Designing a minibinder against cystatin-F

The target was cystatin-F from Dipodomys.

Target sequence: MWLAKVLLAFFCLASSTCGNLTPDFCSQVLNSDLKPEFPKLIRTNDAGVLKAARHSAQKFNNCTNDLFLFKEFRVSKALVQMQGLKYMLMLEVSRTTCKKNSSPPLDSCNFQTSPTLKWVLNCYSEVWDVPWLQSFEVPVLYCH

Starting minibinder: QEEKKELEEILEIMKEFLEFFLEALKNGSFFFNFDEKELKKHIFKFEKIVEIFKQFLKFQHEHQ

Folding the sequences together gives this model.
Amino acid sequence: MWLAKVLLAFFCLASSTCGNLTPDFCSQVLNSDLKPEFPKLIRTNDAGVLKAARHSAQKFNNCTNDLFLFKEFRVSKALVQMQGLKYMLMLEVSRTTCKKNSSPPLDSCNFQTSPTLKWVLNCYSEVWDVPWLQSFEVPVLYCH
Amino acid sequence: QEEKKELEEILEIMKEFLEFFLEALKNGSFFFNFDEKELKKHIFKFEKIVEIFKQFLKFQHEHQ
Repeated sequence: MWLAKVLLAFFCLASSTCGNLTPDFCSQVLNSDLKPEFPKLIRTNDAGVLKAARHSAQKFNNCTNDLFLFKEFRVSKALVQMQGLKYMLMLEVSRTTCKKNSSPPLDSCNFQTSPTLKWVLNCYSEVWDVPWLQSFEVPVLYCH
Repeated sequence: QEEKKELEEILEIMKEFLEFFLEALKNGSFFFNFDEKELKKHIFKFEKIVEIFKQFLKFQHEHQ
């Protein structure tokens, strides 16, 4: 229901504006002007992607109250925008054996293997590289 | 040819992102740092990008 309503709104907007926007807008898109405004492919094992995945897991831990820390398990899809400053990730985060209240570094944490404690969540995140602060920000994260 | 293949791959990934988002809304997923206004902006931005790519690919198919 929600999806159908949103798609119909976009379709109607596109149809109603085709005459005014379509020739110039479509020509620019057809001429492969992808670089500044459109996402680009990036390898899921790229060093920047792996850093962004770690920060996504850190954000998950900061916003949840599980007994154990979660850690990035796998990045399944990755795109970049804004000339490499913005990452768009589909990833899995998985519960570790490290207790959250001891605050150990995630690099030292092994994943849970017990069937009763193992928990893997699928997440989407957007991660911004903020190089003037030498930090990453995670303004978008949702998991299920 | 190579650019068209890349655009199709990007479109497919963007559609997967949108589908995951919509499934997350339906199933009561964990959403962090979102109020409703920012969430609606996020939806609109993704759907606009996907629609533009769909029109671009549709146009190329019709003019092969």

Every structure and outcome here was computed, and none was confirmed by experiment.

In the first round, p.Glu16Ala/p.Phe17Tyr/p.Ile43Glu made the binder far less sticky in the prediction than the starting design, which served as the reference. No reliable complex emerged. On the binder's first helix, Glu16 had formed a salt bridge with target Lys77, while Phe17 lay against target Leu79, Met88, Met90 and Tyr124. A hydroxyl may have suited that greasy strand surface poorly, but the other substitutions could also have been responsible.

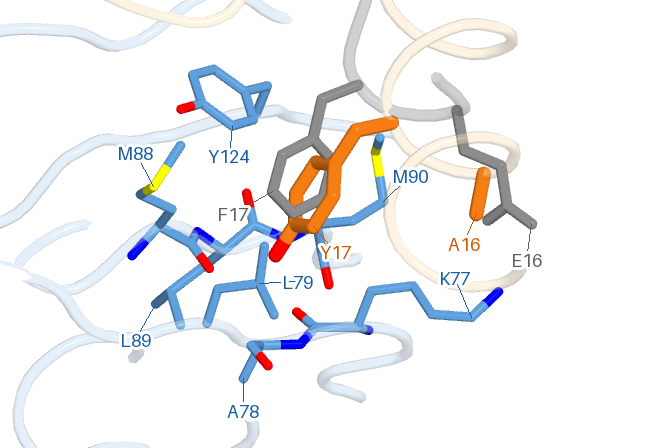
Binder p.Phe17Tyr and p.Glu16Ala laid onto the earlier pose near target Lys77, Met90 and Tyr124, with old side chains gray, new ones orange and target residues blue. Throughout, dashed lines are the polar contacts of just the one model drawn; the description keeps to bonds found in a majority of the models.

The p.Glu6Thr/p.Phe17Leu/p.Ser29Lys mutant was expected to bind less avidly than the reference. The pose shifted, and Leu17 kept target Met90 and Tyr124 but no longer reached Lys77, Leu79 or Met88. Thr6 only grazed target Leu41, although Lys29 in the loop settled against target His144. Lost packing along the first helix was a plausible cause.

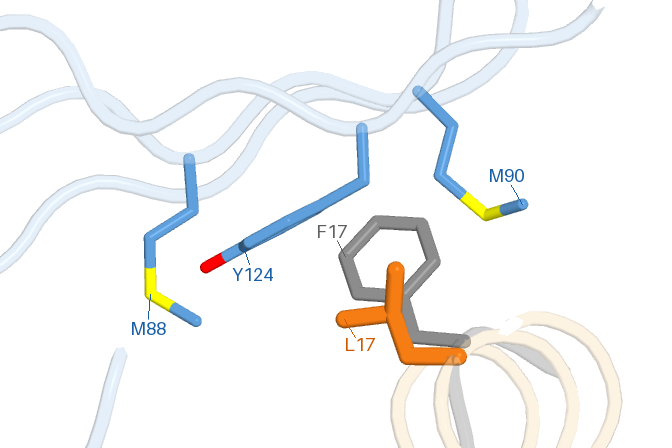
Binder p.Phe17Leu near target Met88, Met90 and Tyr124, with the old binder laid onto the new pose.

With p.Phe20Leu/p.Ala24Tyr/p.Phe56Val installed, the binder was predicted to be far inferior, and it found no dependable pose. Binder Phe20 had covered a broad patch including target Met90, Tyr124, Tyr142 and His144. Leucine may have been too small for it, or a tyrosine at nearby position 24 too bulky.

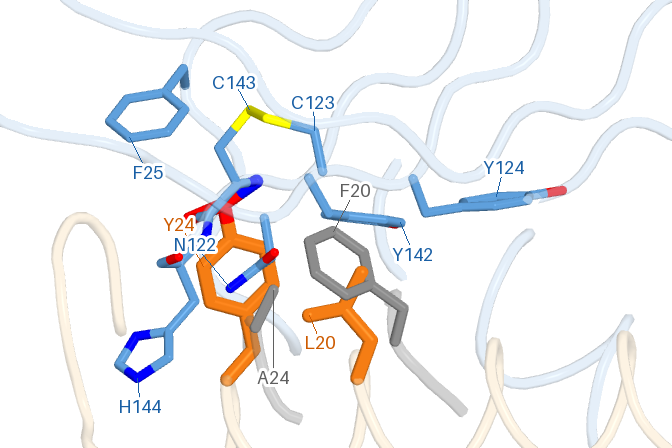
Binder p.Phe20Leu and p.Ala24Tyr near target Tyr124, Tyr142 and His144.

The p.Phe30Val variant showed essentially unchanged binding in the model. The original loop residue had only brushed target Tyr142 and Cys143, and valine rested against Tyr142 in a shifted pose. Binder His42 also gained a hydrogen bond to target Glu126. The ring at position 30 seemed dispensable, but the reference stayed.

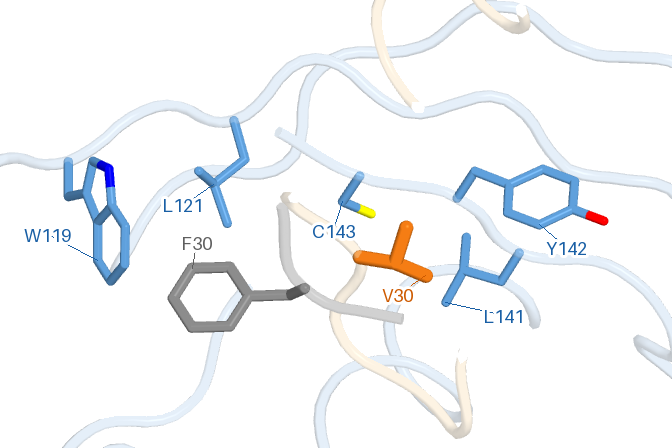
Binder p.Phe30Val near target Leu141, Tyr142 and Cys143.

Next, p.Glu16Gln/p.Phe17Ile/p.Leu22Trp left the binder much less sticky by prediction, with no credible placement on the target. Glutamine removed the charge facing target Lys77, and isoleucine replaced a broad ring with a short, branched chain. Binder Leu22 had made no lasting contact. Every variant lacking Phe17 had now fared worse, though always with other substitutions present.

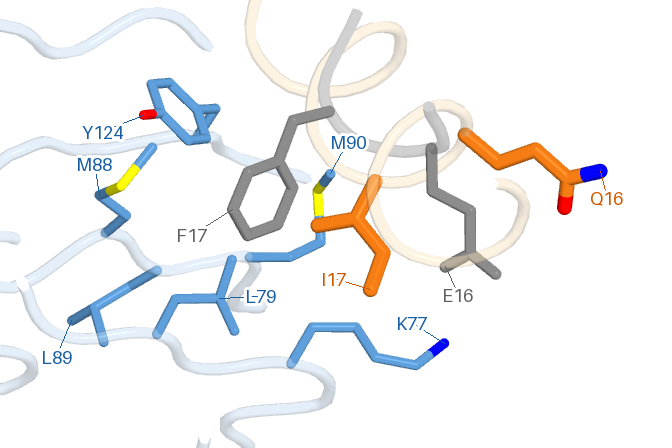
Binder p.Phe17Ile and p.Glu16Gln laid onto the earlier pose near target Lys77, Leu79 and Met90.

The p.Phe21Tyr/p.Phe34Ile/p.Phe46Gln mutant was predicted to hold the target less avidly. Tyr21 kept its contact with target Tyr142 and added hydrogen bonds to target Tyr124 and Glu126, while Ile34 made only glancing contacts. On the second helix, Gln46 also bonded to Glu126 but gave up phenylalanine's contact with target Met88. The new polar bonds may not have repaid the lost hydrophobic packing.

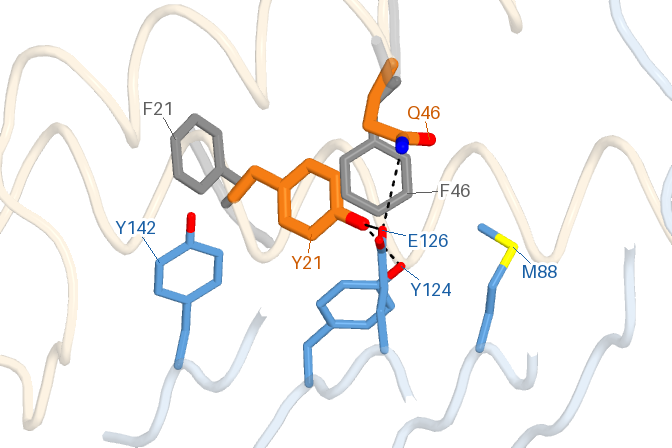
Binder p.Phe21Tyr and p.Phe46Gln near target Met88, Tyr124, Glu126 and Tyr142, with the old binder laid onto the new pose.

Carrying p.Glu23Asp/p.Ile43Val/p.Phe53Trp, the design was modelled as an inferior binder. The shorter Asp23 scarcely reached target His144, and Trp53 kept target Phe38 but lost Pro39 as the pose moved. Binder position 43 stayed out of contact. Either loosened contact could have contributed.

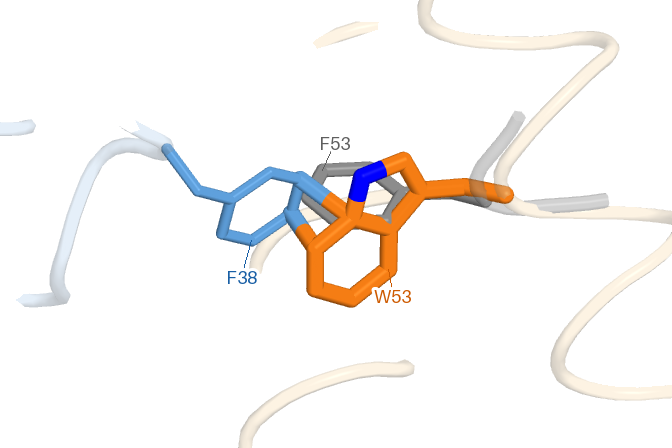
Binder p.Phe53Trp near target Phe38, with the old binder laid onto the new pose.

The p.Glu16Leu variant showed about the same computed binding and was not kept. Leucine still leaned on target Lys77 without the salt bridge, and binder His42 again bonded to target Glu126. The charge at position 16 thus looked optional, which pointed toward the other substitutions in the first and fifth rounds.

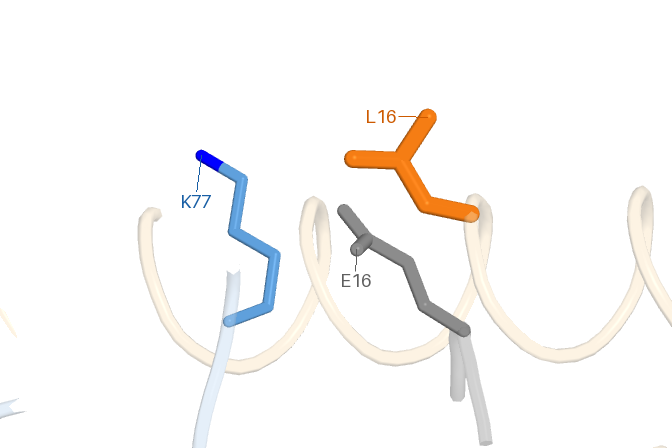
Binder p.Glu16Leu beside target Lys77.

In the ninth round, p.Ile52Asp rendered the binder stickier in the prediction and became the reference. Isoleucine, on the second helix, had just skimmed target Phe38, and aspartate made no consistent contact. Elsewhere, binder Met14 met target Pro39, Phe32 met target Cys143, and His42 bonded to target Glu126. That bond had also appeared without any gain, so the benefit was probably indirect and its cause remained unclear.

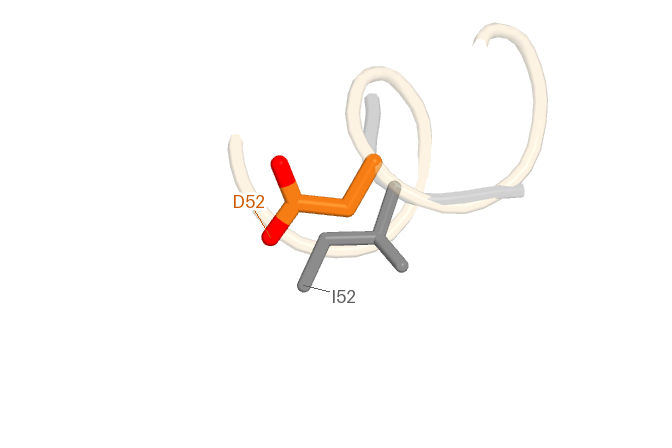
Binder p.Ile52Asp, with the old binder laid onto the new pose and no target residue close enough to draw.

The p.Ala24Asn/p.Asp35Phe/p.His42Trp mutant was expected to bind far less avidly, and no trustworthy complex formed. Binder His42 had sat against target Tyr124 and Tyr142 while bonding to Glu126, a site that tryptophan may have crowded. Still, binder Ala24, near target His144, had now been enlarged in two heavily penalized variants, and replacing Asp35 added a hydrophobic ring to the loop.

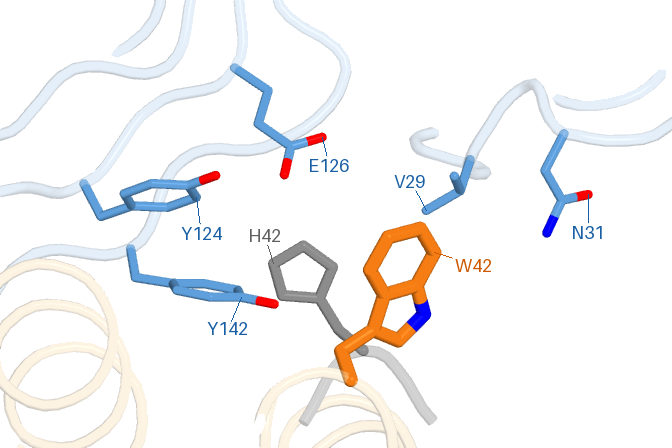
Binder p.His42Trp laid onto the earlier pose near target Tyr124, Glu126 and Tyr142.

With p.Ile49Met in place, the model indicated a superior binder, and the substitution was carried forward. Isoleucine had hardly touched target Pro36, whereas methionine lay against target Pro39. Its longer, flexible chain probably reached that loop more easily from the second helix. Binder Asn33 also gained a hydrogen bond to the backbone of target Pro139.

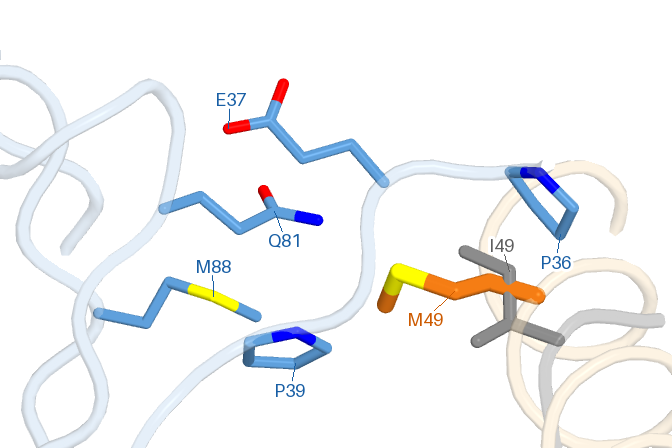
Binder p.Ile49Met near target Pro36, Pro39 and Met88.

The p.Asn27Leu/p.His42Lys/p.Phe53Leu variant showed improved predicted binding and took over as the reference. Lys42 replaced histidine's hydrogen bonds with a salt bridge to target Glu126, Leu53 maintained contact with target Phe38, and Leu27 had no regular partner. The binder's loop rearranged its contacts: Phe31 gained target Cys143 and His144, while Ser29, Phe30 and Asn33 lost interactions. The charge pairing was an attractive explanation, but it was never tested alone.

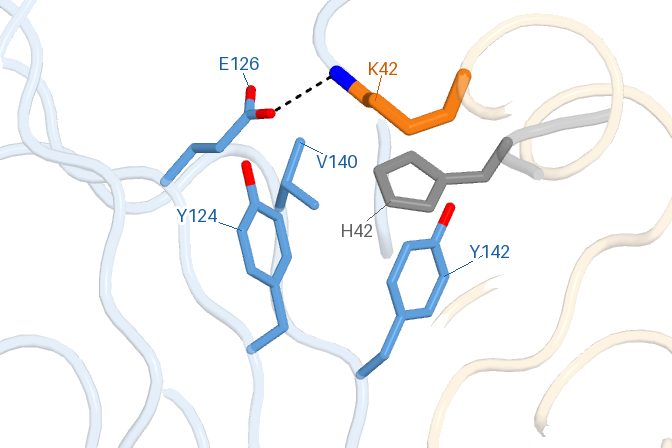
Binder p.His42Lys near target Tyr124, Glu126 and Tyr142.

Introducing p.Met14Leu left the binder no more or less sticky in the calculation, so methionine stayed. Leucine touched target Leu79 instead of Pro39, which binder Met49 picked up, while binder Phe17 lost target Leu89. This looked like an even trade among hydrophobic contacts.

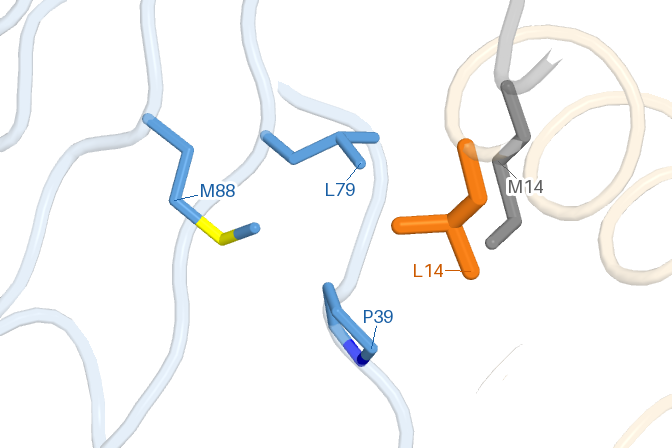
Binder p.Met14Leu near target Pro39, Leu79 and Met88.

The p.Lys45Ala mutant was predicted to bind much as the reference did and was not adopted. Neither side chain at this second-helix position engaged the target consistently, so there was apparently little to lose or gain.

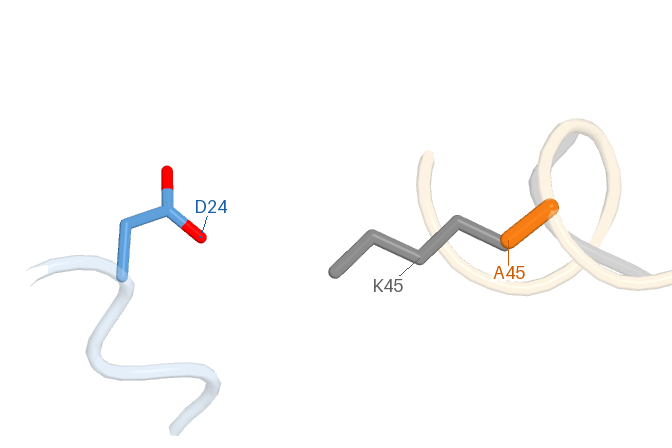
Binder p.Lys45Ala near target Asp24.

With p.Glu6Val/p.Ile13Leu/p.Lys41Ala installed, the binder came out far inferior in the prediction, without a convincing pose. Binder Glu6 had rested on target Leu41, Ile13 had fitted against target Lys77 and Leu79, and binder Lys41 had lightly touched target Asp24. The first helix may have been sensitive to side-chain shape here, though no single substitution could be blamed.

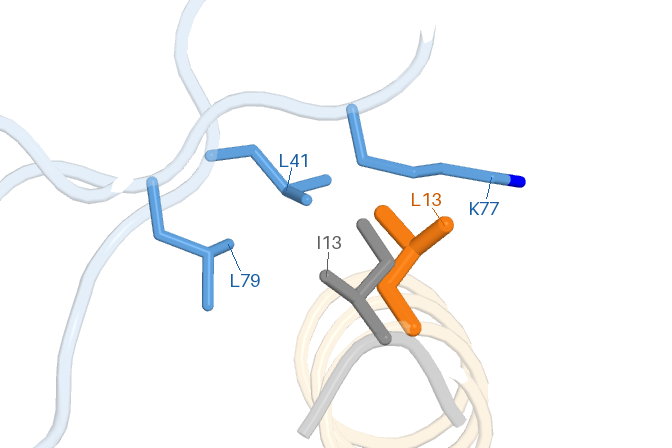
Binder p.Ile13Leu laid onto the earlier pose near target Leu41, Lys77 and Leu79.

The p.Phe21Gln variant showed greatly reduced binding in the model and adopted a different pose. Phenylalanine had nestled against target Tyr124 and Tyr142, and glutamine retained only Tyr142. Since this substitution came alone, it was good evidence that a nonpolar ring suited those tyrosines better than a polar amide.

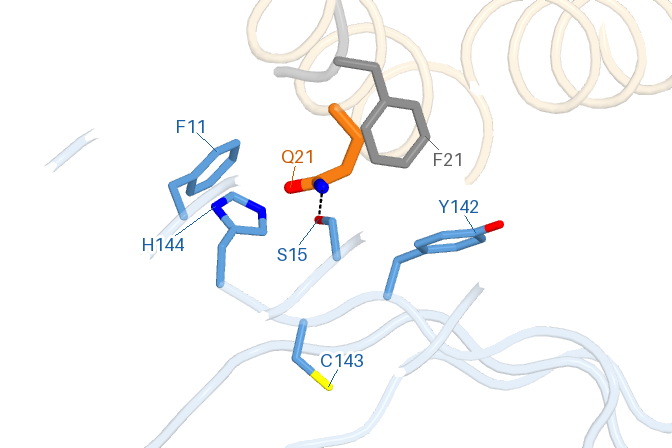
Binder p.Phe21Gln near target Tyr142, Cys143 and His144, with the old binder laid onto the new pose.

The best design was the one from the twelfth round, carrying p.Asn27Leu/p.His42Lys/p.Ile49Met/p.Ile52Asp/p.Phe53Leu. It was predicted to bind far better than the starting design, with a confidently modelled interface.

Final minibinder: QEEKKELEEILEIMKEFLEFFLEALKLGSFFFNFDEKELKKKIFKFEKMVEDLKQFLKFQHEHQ

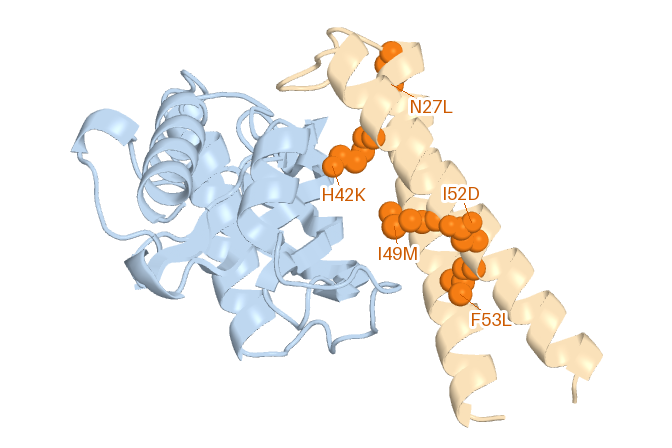
The whole final complex, with the target pale blue, the binder pale orange and the side chains that differ from the start as orange spheres.

Overall, the predictions favored a hydrophobic first helix laid across the target's strands. Binder Phe17 and Phe20 covered the surface around target Met90 and Tyr124, Phe21 met target Tyr124 and Tyr142, and Ile10 and Ile13 lined target Leu79. In the binder's loop, Phe31 and Phe32 gripped the region around target Cys143, and Asn33 bonded to target Asn20 and Leu141. On the second helix, the favored design placed a positive Lys42 opposite target Glu126, Phe46 against target Met88, and Asp52, Leu53 and Phe56 beside target Phe38. Methionine at 49 and aspartate at 52 each helped individually, while positions 14, 16, 30 and 45 tolerated the substitutions tried singly.

The clearest thing the predictions argued against was trading the ring at binder position 21 for a polar amide. On evidence from combined substitutions only, they also discouraged replacing Phe17, Phe20 or Phe46, altering Glu6 or Ile13, enlarging Ala24, and putting tryptophan at 42 or 53.